Designing a nanobody against uroporphyrin-III methyltransferase

The target is uroporphyrin-III methyltransferase, possibly just one domain of it. The binding site covers its N-terminal strand, neighbouring loops and parts of nearby helices.

Target sequence: MIIHCKRAYEAASAGDGQRFLVDRLWPRGVSREQLQAQWLKDVAPSTELRQWFDHRAERWDAFRQRYQQELAAHPQLLAPLRDALDAGPVTLVYGARDTEHNQAVALREYLLSHPRRTP

Starting nanobody (VHH): QWQLVESGGGLVQAGGSLRLSCTASGFTVGSHGFGWYRQTAGNEREWVAFINKSGRTSYADSVKGRFTISRDNAKNTVYLQMNSLKPEDTAVYYCATNVLSGENIYSGKVYWGQGTPVTVSS

Structure prediction before any mutation:
């Protein structure tokens, strides 16, 4: 797997591969033409978890654990990402300003540590 | 420590061939997906070729039919065979993978080699 994370406000590039927006809310001020990503709204953290985290870096370890529990509970929601990862690089697009403590980073860690089982 | 070392770049005439190598240290190539990327001055790196963990391959449209990615687990090396080279293929070529484990502050980030320059003259 090759998984990049990129802010929604950075331009799409030829190195991005398939692009997926992993926010529950659409990034302010970004058009669909600018974003060039498939919106995976339901893969994003629940509204309750996002609001509890509130971009607080001191809550990062707990956020990662809770978000991974949400992902594990609905594995079918990851199918578009897993199909894309079999075919090439993927970029997880996110709106947050913190490039190290956001849901795209946590989702990447989950995908890398929980690869699809292949027959 | 983990390393990716690209080699095999150089100067070649249009229509010629080169084989690039990416040798891994500190982890096995058979347990990872790998990509070849290339970069020209002033631009972001562009994806060129990909091989997944199971050996499936894919390519950017600009190189399909000319480039072949492969893996040799015994040599812990990923290759890019580049045939029918064009001046537009001139770039620095990088191999890349995600590395999750080990001691680094960038766990899970894409890890890059140093790059190997390729120049295709007309």
């Amino acid at each position: 797997m090759i998984i990049h994370c990129k802010r929604a406000y950075e331009a799409a590039s030829a190195g991005d591969g398939q692009r997926f927006l992993v926010d529950r809310l659409w990034p302010r001020g970004v058009s669909r033409e600018q974003l060039q990503a498939q919106w995976l709204k339901d893969v994003a953290p629940s509204t309750e978890l996002r609001q509890w985290f509130d971009h607080r870096a001191e809550r990062w370890d707990a956020f990662r654990q809770r978000y991974q529990q949400e992902l594990a509970a609905h594995p079918q929601l990851l199918a578009p990402l897993r199909d894309a990862l079999d075919a090439g690089p993927v970029t997880l697009v996110y709106g947050a300003r913190d490039t190290e403590h956001n849901q795209a980073v946590a989702l990447r860690e989950y995908l890398l540590s929980h690869p699809r089982r292949t027959p | 420590q983990w390393q990716l070392v690209e080699s095999g770049g150089g100067l070649v005439q249009a229509g010629g061939s080169l084989r690039l190598s990416c040798t891994a240290s500190g982890f096995t190539v058979g347990s990872h997906g790998f990509g070849w990327y290339r970069q020209t001055a002033g631009n972001e790196r562009e994806w060129v070729a990909f091989i997944n963990k199971s050996g499936r391959t894919s390519y950017a449209d600009s190189v399909k039919g000319r480039f072949t990615i492969s893996r040799d687990n015994a040599k812990n090396t990923v290759y890019l065979q580049m045939n029918s080279l064009k001046p537009e293929d001139t770039a620095v070529y990088y191999c890349a993978t995600n590395v999750l484990s080990g001691e680094n502050i960038y766990s899970g980030k894409v890890y890059w080699g140093q790059g190997t320059p390729v120049t295709v003259s007309s």

All structures and effects on binding here are a prediction model's presumably reasonable guesses, not measurements. Numbering runs sequentially along each chain rather than by an antibody scheme, and residues belong to the binder unless marked as the target's. Each mutant is made from, and compared with, the current lead, initially the starting nanobody.

1. Asn98 in CDR3 rests against target Ile2 and Leu112 and hydrogen-bonds to the backbone of target Ile3. What does Asn98Val do? Predicted affinity decreases sharply, and the model cannot place the binder reliably. Valine's side chain cannot form that hydrogen bond, which probably outweighs its suitability for hydrophobic neighbours.

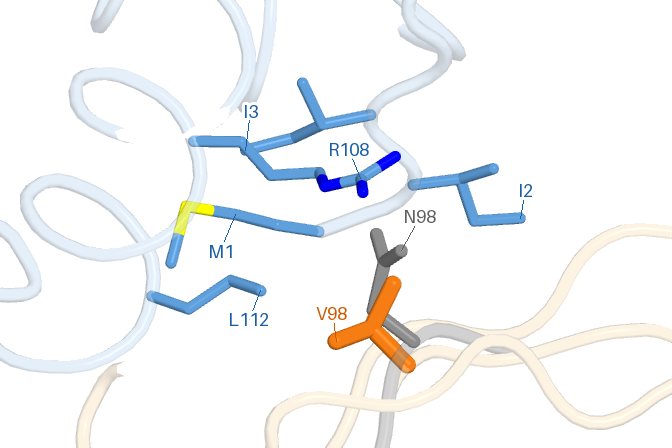
Asn98Val near target Ile2, Ile3 and Leu112, with the old side chain gray, the new one orange and target residues blue. These views use one predicted model apiece and draw its polar contacts as dashes; some don't hold up in repeat predictions, and the text doesn't count them.

2. Asn52 in CDR2 hydrogen-bonds to the backbone of target Asp86, while the backbone of CDR3's Gly108 bonds to target Arg108. How does Asn52Thr/Gly108Glu fare? It ranks far worse, with no dependable pose. Threonine may fall short of its partner, or the loop may need glycine's flexibility; the two effects cannot be separated.

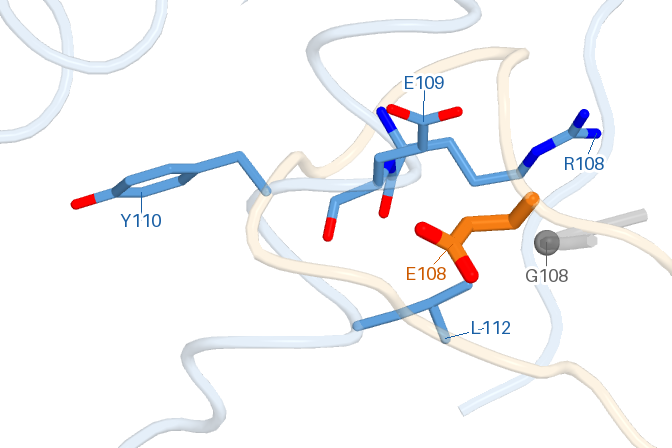
Gly108Glu beside target Arg108, Glu109 and Leu112.

3. Gly33 in CDR1 grazes target Met1 and Ile2, and Asn98 bonds to the same stretch of chain. What follows from Gly33Arg/Asn98Asp? By the model, this mutant is much less likely to bind, and its placement is uncertain. Arginine may crowd the target's N-terminus, though this pair alone cannot assign blame.

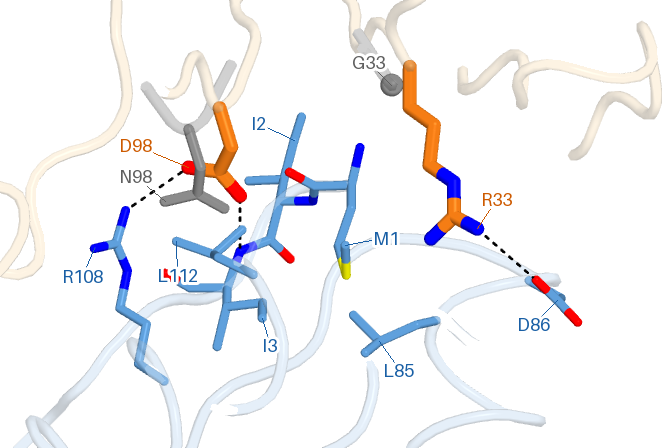
Gly33Arg and Asn98Asp with target Met1, Ile2, Ile3 and Arg108.

4. Phe50 in CDR2 lies against target Ile2, Ala87, Gly88 and Pro89. What happens with Phe50His? The modelled interface deteriorates badly, leaving no clear binding mode. A smaller, more polar ring probably covers this nonpolar patch poorly.

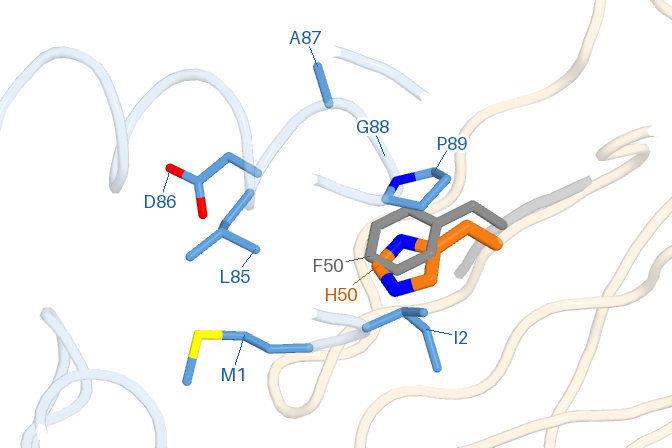
Phe50His among target Ile2, Ala87, Gly88 and Pro89.

5. Tyr106 in CDR3 has no consistent contact with the target. What does Tyr106Arg bring? It ranks better and becomes the current lead. Arg106 forms a salt bridge with target Asp61 and leans on target Arg64 despite their like charges, while the Ser107 backbone gains a hydrogen bond to target Arg108. Engaging a previously idle position plausibly explains the gain.

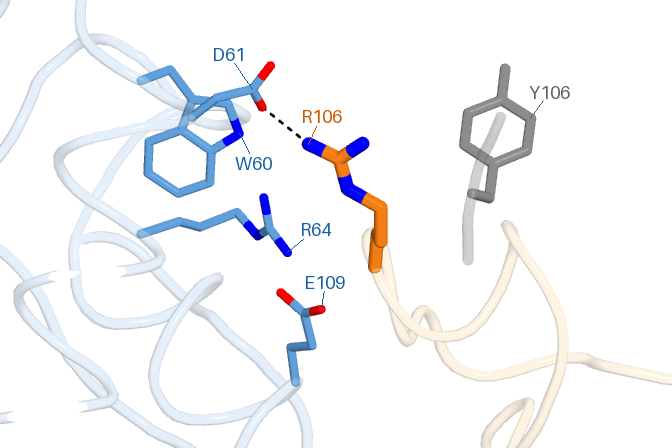
Tyr106Arg near target Asp61, Arg64 and Glu109.

6. Gly33 sits at the edge of target Met1 and Ile2, and Leu100 in CDR3 contacts target Leu112. How does Gly33Met/Leu100Met compare? It is expected to reduce affinity greatly, and no reliable complex emerges. Bulk at position 33 is again a suspect, but replacing the leucine may also matter.

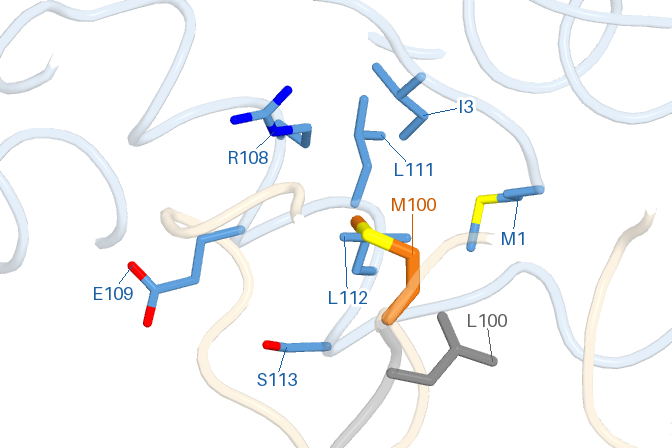
Leu100Met beside target Leu112 and Ser113.

7. Phe50 still covers target Ile2 and Ala87 through Pro89. What is the effect of a larger ring, Phe50Trp? The mutant ranks far worse and cannot be docked with confidence. Taken with the histidine result, this suggests that the patch suits phenylalanine in both size and polarity.

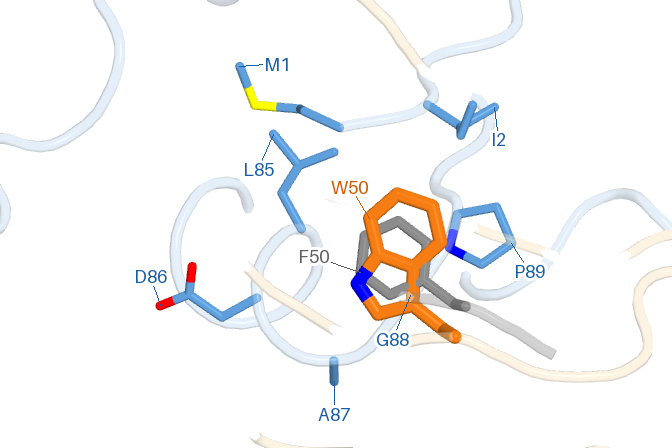
Phe50Trp with target Ile2, Ala87, Gly88 and Pro89.

8. Val110 in CDR3 touches target His4. What comes of Val110Phe? Predicted affinity falls steeply, and the pose becomes uncertain. Phenylalanine can stack with histidine, but there may be too little room beside this strand.

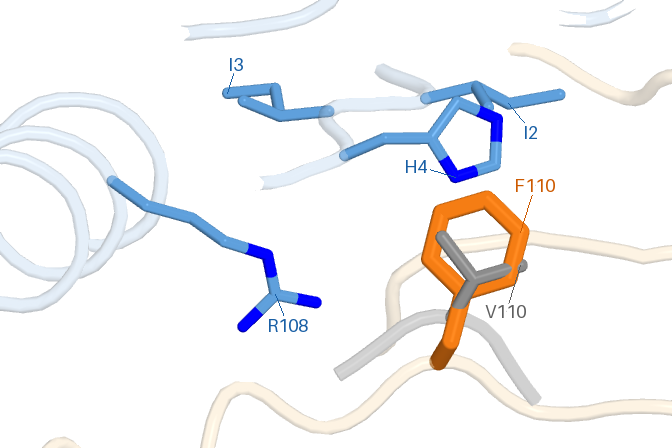
Val110Phe near target Ile2 and His4.

9. Asn52 makes its hydrogen bond to the backbone of target Asp86. Where does Asn52Lys rank? Far below the current lead, with no settled orientation. Although lysine might complement the aspartate's charge, the existing bond is to the backbone and probably depends on a short, well-placed amide.

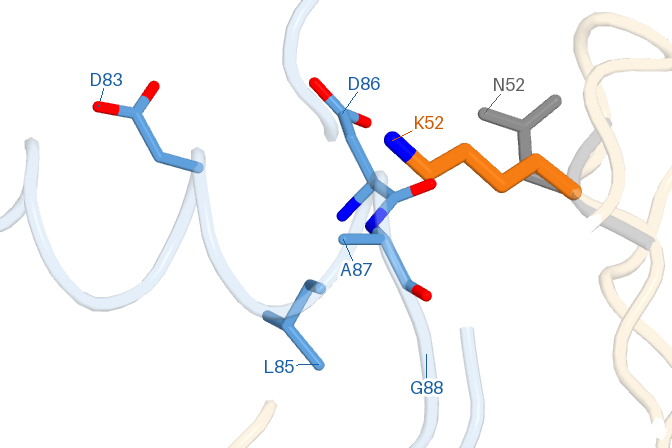
Asn52Lys near target Asp83, Asp86 and Ala87.

10. Asn98 contacts target Ile2, Ile3 and Leu112, while Arg106 engages target Asp61 and Arg64. What does Asn98Asp/Arg106Gly do? It ranks worse, so the current lead stays. Asp98 keeps the bond to target Ile3 and adds a salt bridge with target Arg108, but Gly106 only brushes target Glu100 and Val105. Backbone bonding to target Arg108 shifts from Ser107 and Gly108 to Lys109, which loses its salt bridge with target Glu100. Removing the arginine may cost more than aspartate adds.

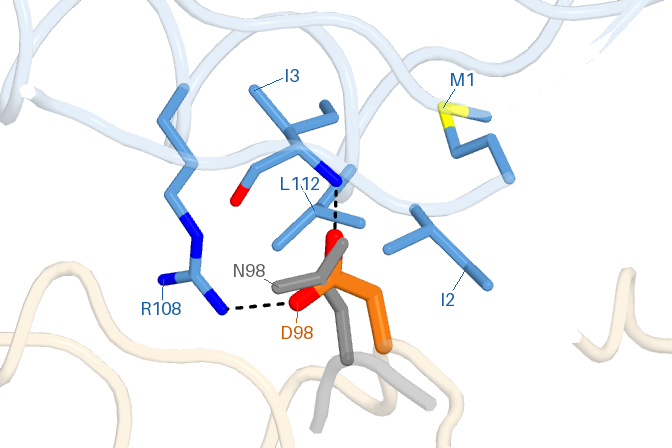
Asn98Asp with target Met1, Ile2, Ile3, Arg108 and Leu112.

11. Leu100 meets target Leu112, and the Gly108 backbone bonds to target Arg108. How does the model judge Leu100Thr/Gly108Gln? It finds binding much less likely and offers no trustworthy pose. Lost hydrophobic contact, a loop strained without glycine, or both could be responsible.

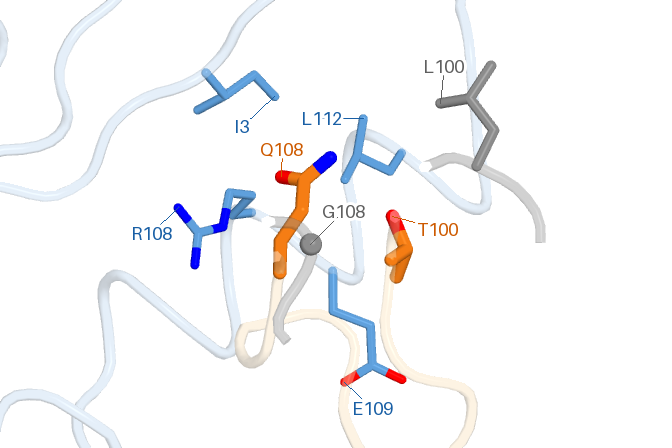
Leu100Thr and Gly108Gln near target Arg108 and Leu112.

12. Ala96 in CDR3 only just reaches target Ile2. What results from Ala96Tyr? The modelled interface deteriorates severely, and the binder's position is unresolved. The large ring probably does not fit where a methyl group sat.

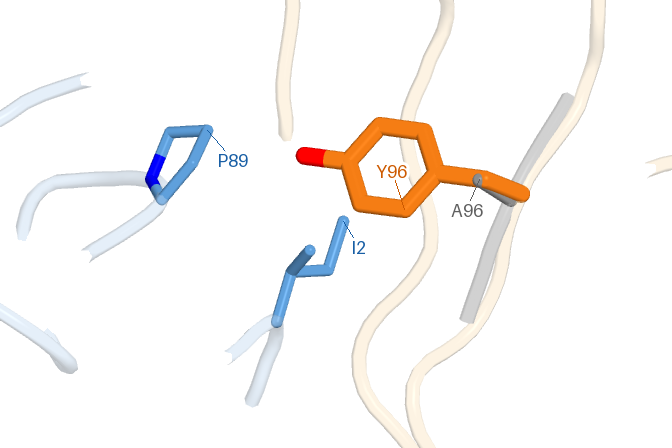
Ala96Tyr with target Ile2 and Pro89.

13. Asn98 bonds to the backbone of target Ile3, and Ile105 in CDR3 lightly touches target Glu109. What about Asn98Ser/Ile105Gln? Predicted affinity decreases greatly, with no convincing complex. Serine may be too short to keep the bond, although the glutamine could also contribute.

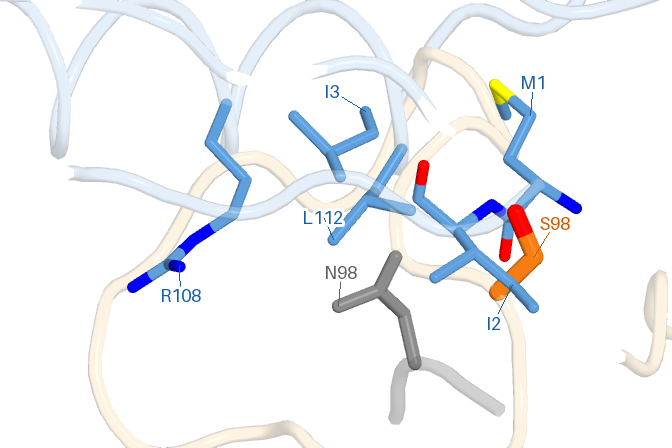
Asn98Ser beside target Ile2, Ile3 and Leu112.

14. Gly35 in CDR1 makes faint contact with target Ile2. How does Gly35Met turn out? It ranks far worse, and the model settles on no pose. As with Ala96, a light contact may mean that a small residue is leaving room for the target.

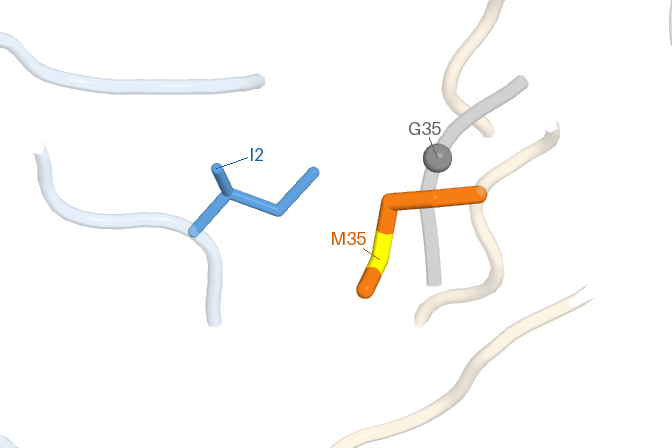
Gly35Met next to target Ile2.

15. Asn98 still lies against target Ile2, Ile3 and Leu112, bonding to the Ile3 backbone. What does Asn98Asp do alone? It is expected to enhance affinity and joins Arg106 in the current lead. Asp98 preserves the hydrogen bond and adds a salt bridge with target Arg108, the likely source of the gain. That arginine now bonds to the backbones of Asn104, Ile105 and Lys109 instead of Ser107 and Gly108, and Arg106 loses its bridge to target Asp61. This result implicates Arg106Gly in mutant 10 and, less directly, Gly33Arg in mutant 3.

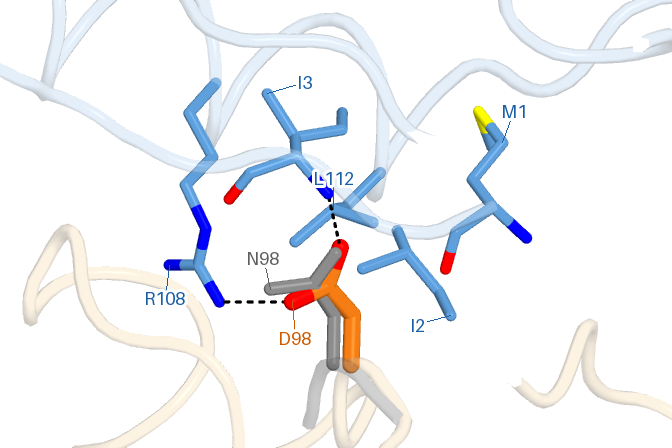
Asn98Asp among target Ile2, Ile3, Arg108 and Leu112.

16. Ser58 in CDR2 hydrogen-bonds to the backbone of target Ala87, while Val99 in CDR3 has no lasting target contact. What does Ser58Asn/Val99Gly yield? The modelled interface improves, and both changes enter the current lead. Asn58 keeps the same bond, Gly99 skims target Leu112, and Leu100 loses its packing there. These contacts do not explain the gain, and neither change can be credited alone.

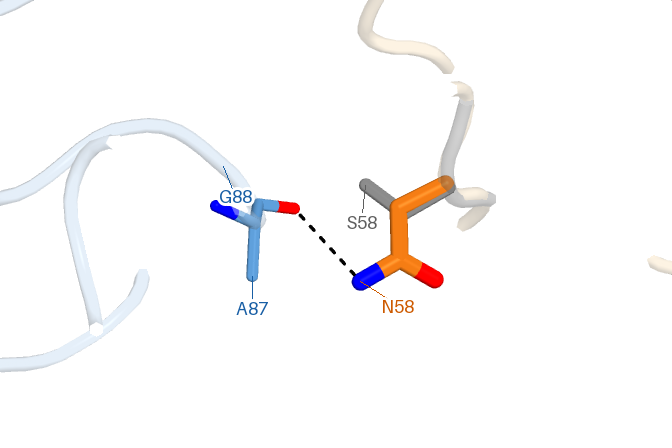
Ser58Asn beside target Ala87 and Gly88.

The best design overall is mutant 16, carrying Ser58Asn/Asn98Asp/Val99Gly/Tyr106Arg. It ranks far better than the starting nanobody, and its interface is predicted with confidence.

Final sequence: QWQLVESGGGLVQAGGSLRLSCTASGFTVGSHGFGWYRQTAGNEREWVAFINKSGRTNYADSVKGRFTISRDNAKNTVYLQMNSLKPEDTAVYYCATDGLSGENIRSGKVYWGQGTPVTVSS

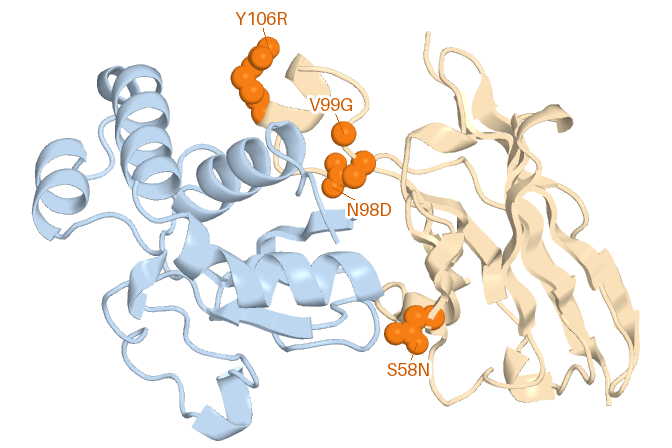
The whole final complex, with the target pale blue, the binder pale orange and side chains that differ from the start as orange spheres.

The predictions favor a binder that fits closely around target Ile2 and His4 and bonds to exposed backbone nearby. In CDR2, that means phenylalanine at 50 for the nonpolar patch and short hydrogen-bonding side chains at 52 and 58, both asparagine in the best design. In CDR3, they favor aspartate at 98 to reach target Ile3 and Arg108, a compact valine at 110, and arginine over tyrosine or glycine at 106, even though its salt bridge does not persist.

The framework also carries modelled contacts, although no mutant tests them. Tyr37 and Trp112 meet target His4, Glu44 pairs with target Lys6, and the Arg45 and Trp47 backbones bond to target Gly15 and Ala14, respectively.

The model disfavors bulk at 35, 96 and 110, histidine or tryptophan at 50, lysine at 52 and valine at 98. Keeping glycine at 33 and 108 also looks prudent, though that evidence comes only from paired changes.